Designing a small binder for dTDP-4-dehydrorhamnose 3,5-epimerase

The target is dTDP-4-dehydrorhamnose 3,5-epimerase from Pseudomonadota, a bacterial enzyme that helps make the sugar rhamnose.

Target sequence: MTIKVRKSIFTDILVLAPSRHIDDRGFFSESWNSRDMQVAGIQFNWVQENHSFSKSAGTIRGLHYQIPPHAQTKLVRCGRGSFKDIFVDIRMSSETYGQWGSEIISFDEGNQILVPEGFAHGFITLEPNTEIIYKCSDFYDPASEGTISYQDPDLSIDWGLSEKPTLVSPKDQNGLRFQDLISPFK

The binder has 68 residues, with two helices and a loop at its N-terminus.

Starting binder: MSIFDLTPEEFAAVFREFVRVVLDAFRERMAEAERTGGSDAVFAKLNRSYARNLRFLALHAERHAESR

The site consists mainly of the target's loop from Met92 to Tyr97 and its stretch from Leu176 to Lys186, which includes a short helix. All mutations are in the binder, and residues numbered above 68 belong to the target. Every structure and binding effect here is a computed estimate that has not been tested in the laboratory.

Q: What is the expected affinity change when Asn53 is mutated to Arg?

A: A large increase. The starting binder cannot be placed reliably on the target. With arginine here in the second helix, the binder settles, and Arg53 hydrogen bonds to the Met92 backbone and lies against Tyr97. Its longer reach probably helps anchor the loop. This becomes the best design so far, and each new design builds on whichever holds that place.

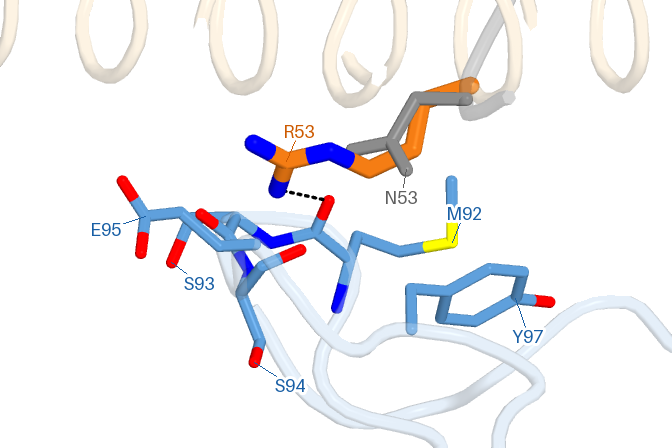
Asn53 to Arg near Met92 and Tyr97, with the old side chain gray, the new one orange and target residues blue. Here and below, any dashes link polar atoms that lie close in one sampled model; the text goes by what most predictions agree on, which may be fewer bonds.

Q: Does Val21 to Thr leave predicted binding unchanged?

A: No, it goes down. Val21, in the first helix, rests against Ser93, while the more polar threonine only grazes Met92 and Ser93. Arg52 also loses its hydrogen bond to the Tyr97 backbone, and Leu57 leaves Met92, suggesting a looser fit in this design. Valine stays.

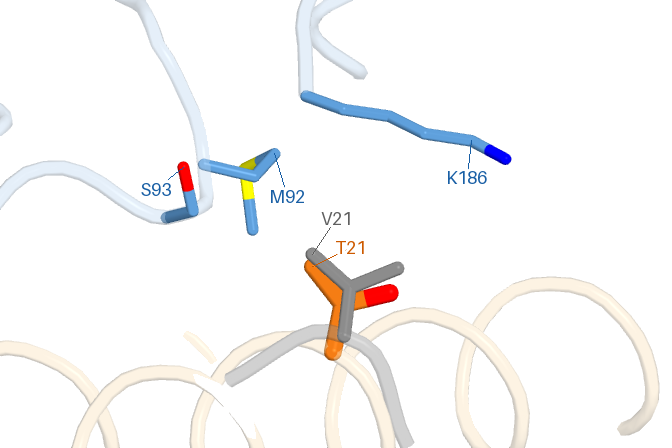
Val21 to Thr near Met92, Ser93 and Lys186.

Q: In short, what is the expected effect of Met1 to Leu?

A: It is expected to diminish binding, so methionine stays. Both residues pack against Ile182 and pair with it backbone to backbone. Elsewhere, Glu17 meets Lys186, but so does the like-charged Arg20. The contacts at position 1 do not explain the decline.

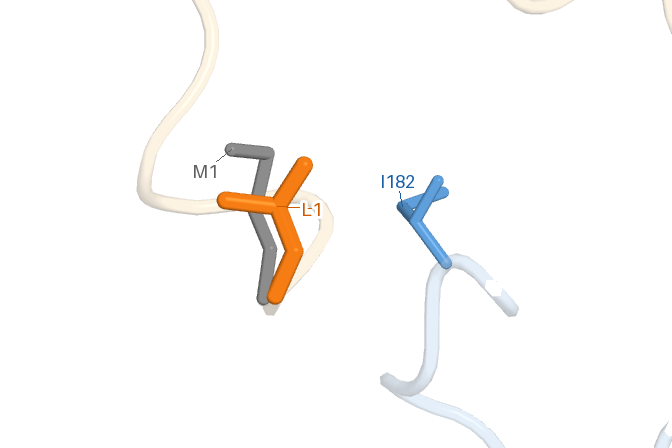
Met1 to Leu beside Ile182.

Q: Would I regret ordering His60 to Gln?

A: No, it improves predicted binding and is kept. Glutamine preserves histidine's hydrogen bonding to the backbone of Gln179 and Leu181, though it gives up contact with Ile182, and Arg63 comes near the like-charged Arg177. The flexible amide may meet the backbone at a better angle than the ring.

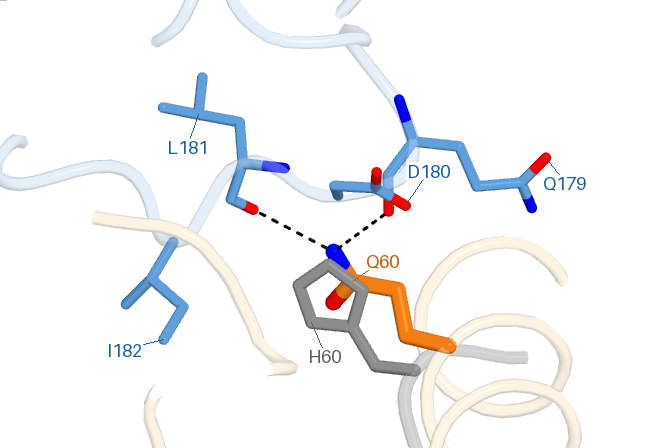
His60 to Gln near Gln179, Leu181 and Ile182.

Q: Are Val21 to Thr, Asp40 to Gly and Val42 to Arg together likely to make the binder stickier?

A: Yes, the model expects so, and all three carry forward. Val42 had no lasting target contact, but Arg42 forms a salt bridge with Glu95 as Arg29 loses its own. Thr21 only brushes Ser93 and Lys186, where valine packed on Lys186, and position 40 makes no steady contact either way. The new bridge may offset a substitution that fared badly alone, but no mutation can be credited separately.

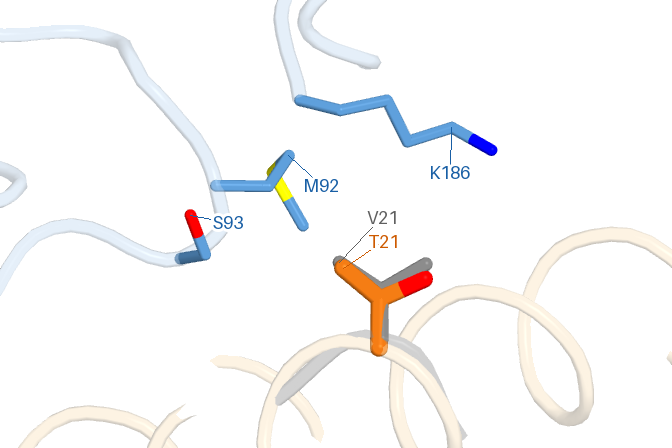
Val21 to Thr with Met92, Ser93 and Lys186.

Q: Would Phe18 to Leu, Phe56 to Ile and Arg68 to Gln hurt how the binder sticks?

A: Yes, the set is predicted to hurt and is dropped. Leu18 retains Met92 but loses Ile182. Ile56 retains Tyr97 but loses Phe178 and Gln179, including a hydrogen bond from the binder's backbone. Position 68 has no stable contact in either form. Val14 gains Ile182, while Glu17 loses its salt bridge to Lys186. The smaller side chains plausibly cover too little surface.

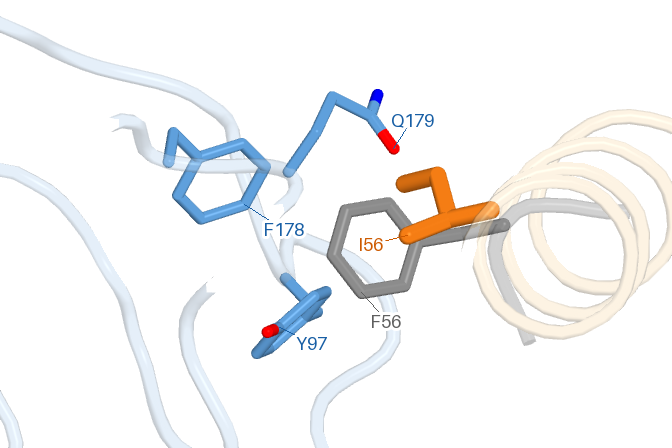
Phe56 to Ile near Tyr97, Phe178 and Gln179.

Q: What affinity change is expected from Arg29 to Gln with Leu59 to Arg?

A: An increase, and both are kept. Arg29 was hardly touching Glu95, whereas glutamine packs against it and hydrogen bonds to the Ser93 backbone. Arg59 rests on Gln179 as leucine did, despite the positive Arg177 nearby. Ser49 gains a bond to the Glu95 backbone, while Tyr50 and Arg53 lose theirs to Ser93 and Met92, respectively. The rearranged bonding may suit the loop better, though neither mutation is tested alone.

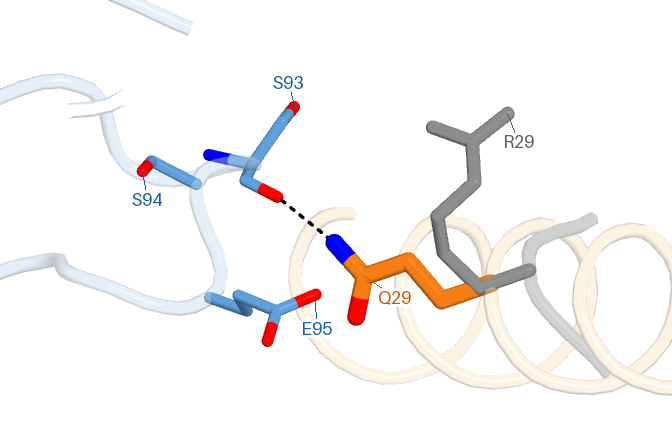
Arg29 to Gln near Ser93, Ser94 and Glu95.

Q: Do Phe4 to Tyr, Glu17 to Ser and Arg53 to Gln leave predicted binding unchanged?

A: Yes, roughly, and none is adopted. Tyr4 sits on Asp180 like phenylalanine, and Ser17 gives up the Lys186 salt bridge. Gln53 loses Glu95 but keeps arginine's contact with Tyr97 and its bond to the Ser94 backbone. Val22 and Leu57 gain Met92, and hydrogen bonds shift elsewhere, so gains and losses may cancel.

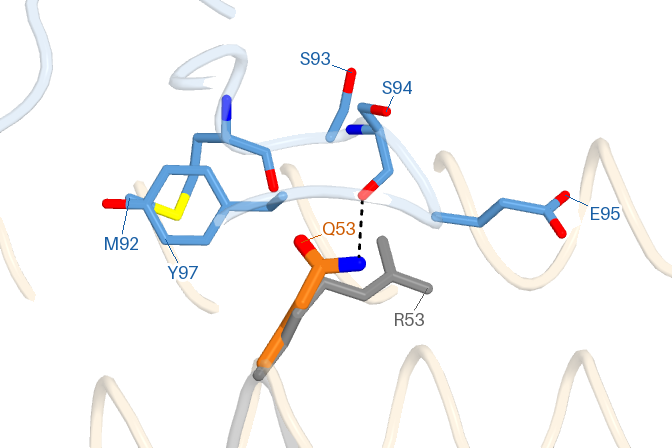
Arg53 to Gln near Ser94, Glu95 and Tyr97.

Q: Briefly, what should Ile3 to Val do to binding?

A: It is expected to have little effect. Valine keeps the backbone pairing with Asp180 and the packing against Asp180 and Ile182, so isoleucine's extra carbon seems dispensable. Added packing by Val14, Thr21 and Leu57 brings no clear benefit, and isoleucine stays.

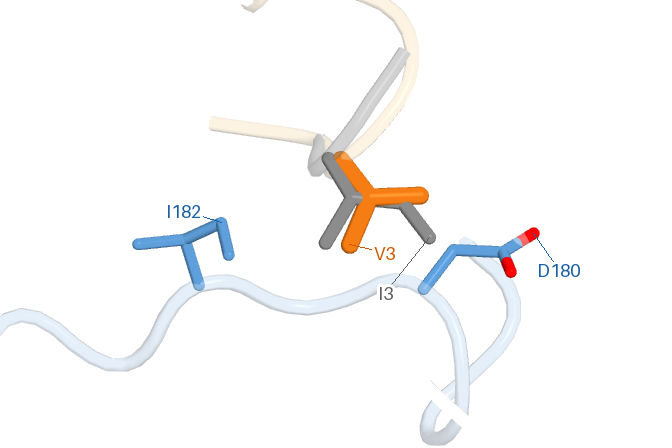
Ile3 to Val near Asp180 and Ile182.

Q: Is Phe56 to Ile on its own something I'd regret ordering?

A: Probably, since predicted binding gets worse. Isoleucine still touches Tyr97 and Phe178, but both the packing and the hydrogen bond with Gln179 disappear. The broad ring appears better at spanning the two parts of the site, and it stays.

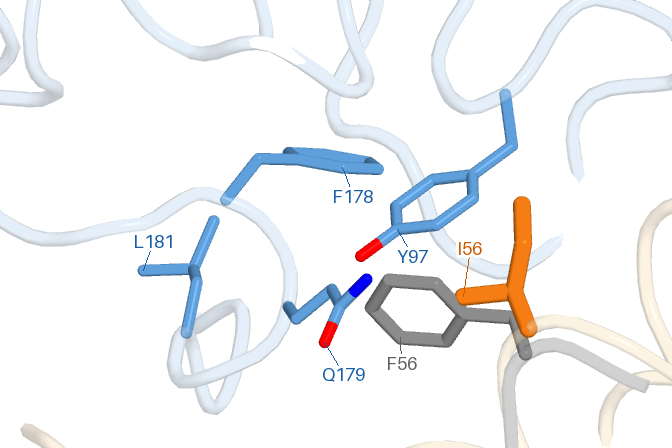
Phe56 to Ile amid Tyr97, Phe178, Gln179 and Leu181.

Q: Are Met1 to Phe, Ile3 to Met and Phe4 to His likely to make the binder stickier?

A: No, it is predicted to be far less sticky, with no dependable placement on the target. The original residues pack along Asp180 and Ile182, with Met1 and Ile3 also pairing through their backbones. Reshaping them together may disrupt that close fit, though the blame cannot be divided. All are discarded.

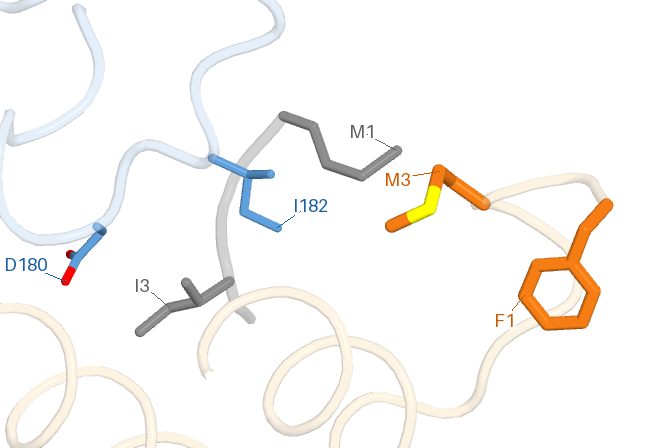
Met1 to Phe and Ile3 to Met near Asp180 and Ile182, overlaid on the earlier design's pose.

Q: Would Leu6 to Asn hurt binding?

A: Yes, it is predicted to hurt greatly. Leu6 packs against Ile182, and with asparagine the model no longer finds a convincing bound position. A polar amide is probably a poor partner for that greasy side chain. Leucine stays.

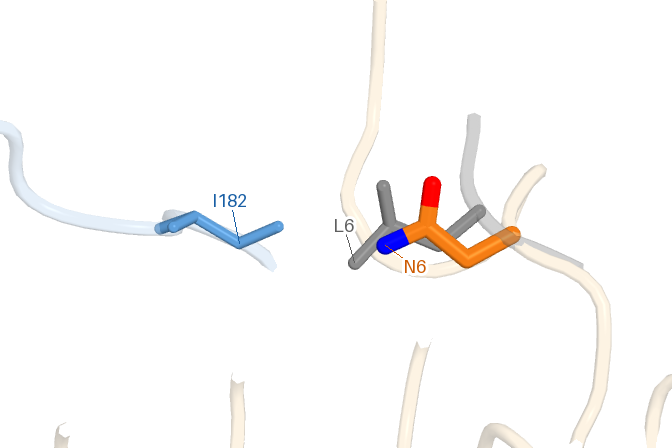
Leu6 to Asn beside Ile182, overlaid on the earlier design's pose.

Q: What is the expected affinity change for Phe26 to His?

A: An increase, making this the best design so far. Neither residue in this first-helix position holds a target contact, but Thr21 now packs on Ser93 and Leu57 on Met92. The effect is presumably indirect, and these contacts are an incomplete explanation, since they also appeared with Ile3 to Val.

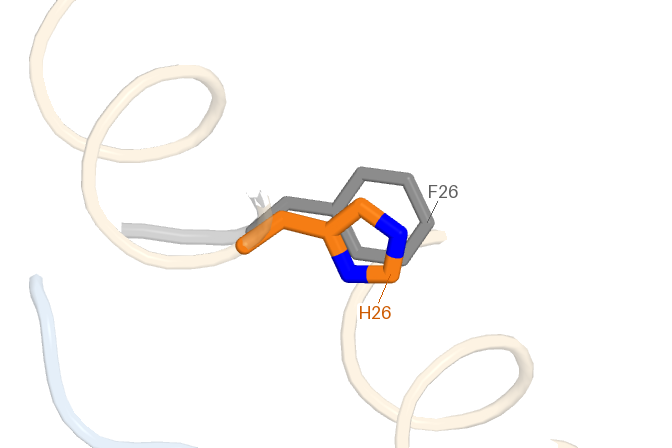
Phe26 to His, with no target residue close enough to draw.

Q: Does Arg52 to His leave predicted binding unchanged?

A: Yes, essentially. Arginine hydrogen bonds to the Glu95 backbone, while histidine merely skims Tyr97, and Glu17 gains packing on Lys186. The lost bond seems to contribute little, but with nothing gained overall, arginine stays.

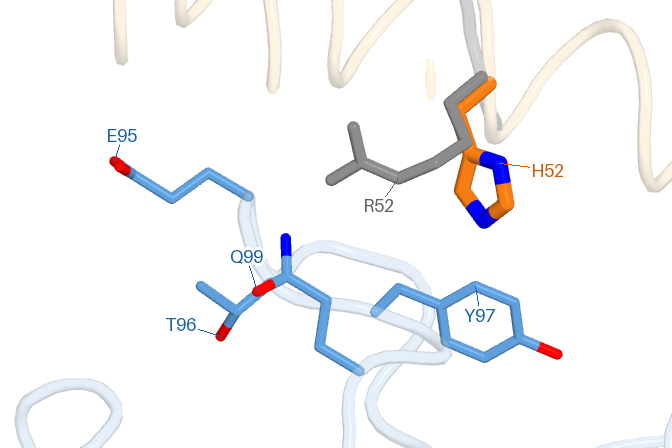
Arg52 to His near Glu95 and Tyr97.

Q: What is the expected effect of Phe18 to Tyr?

A: No appreciable change in predicted binding. Tyrosine keeps the ring against Met92 and Ile182, adds Lys186 and hydrogen bonds to the Ser183 backbone. That bond may only repay the cost of taking the hydroxyl out of water. Phenylalanine stays.

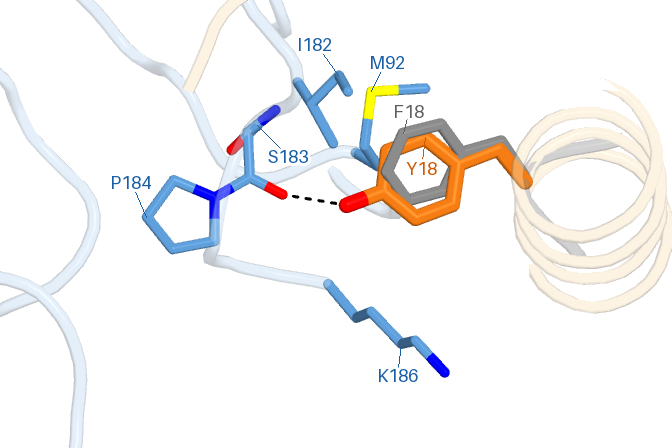
Phe18 to Tyr near Met92, Ile182, Ser183 and Lys186.

Q: Would I regret ordering Arg52 to Ser?

A: Not really, as modeled binding is about the same. Serine loses the bond to the Glu95 backbone and makes no lasting contact of its own. Like histidine, it suggests a tolerant position, and it is not adopted.

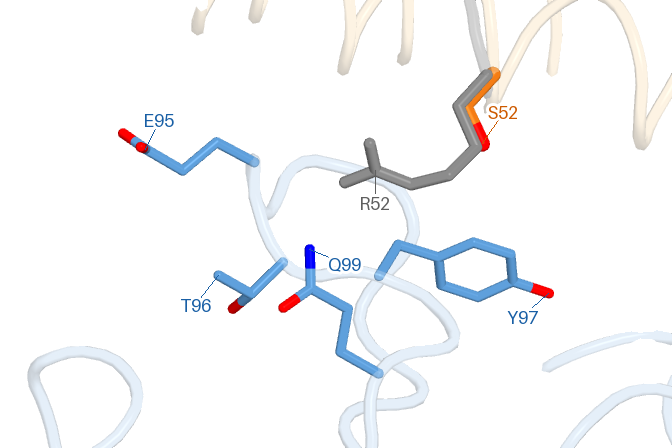
Arg52 to Ser near Glu95 and Tyr97.

Q: Is Gln60 to Met likely to make the binder stickier?

A: No, the prediction is less sticky. Methionine only grazes Gln179 and Leu181, where glutamine bonds to the backbone, and Leu57 loses Met92. Since histidine also made those bonds, the position seems to call for a polar group. Glutamine stays.

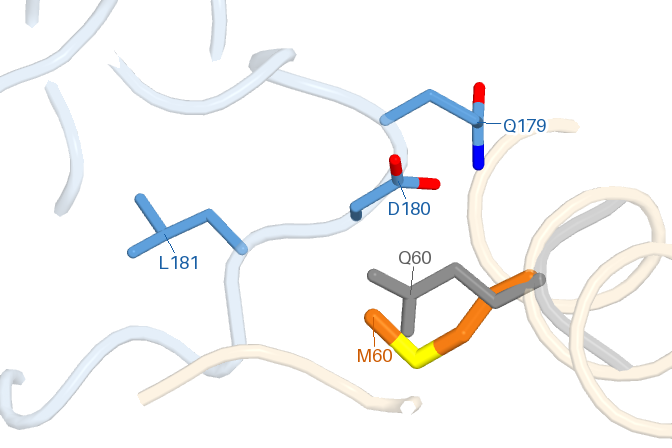
Gln60 to Met near Gln179, Asp180 and Leu181.

The best design overall is the one completed by Phe26 to His. It also carries Thr21, Gln29, Gly40, Arg42, Arg53, Arg59 and Gln60, and is predicted to bind far better than the starting binder, with a confidently modeled interface.

Final binder: MSIFDLTPEEFAAVFREFVRTVLDAHREQMAEAERTGGSGARFAKLNRSYARRLRFLARQAERHAESR

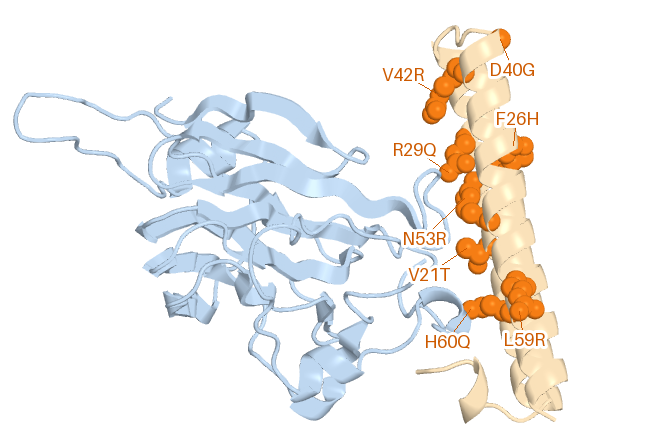
The final complex, with the target pale blue, the binder pale orange and side chains that differ from the start as orange spheres.

The predictions favor a binder that grips both parts of the site. Around the target's Asp180 and Ile182, they favor backbone pairing and nonpolar packing from Met1, a branched residue at position 3 and Leu6. Phe56 spans Tyr97, Phe178 and Gln179, and either phenylalanine or tyrosine at position 18 covers Met92 and Ile182.

The target's available backbone groups suit long polar side chains, namely arginine or perhaps glutamine at position 53, and glutamine at 60. Gln29 and Arg42, facing Ser93 and Glu95, have support only as parts of combined changes. His26 appears to help indirectly, and position 52 is forgiving. The predictions argue against leucine at position 1, reshaping several N-terminal residues at once, making Leu6 polar, shrinking Phe56 to isoleucine or removing the hydrogen bonding at position 60.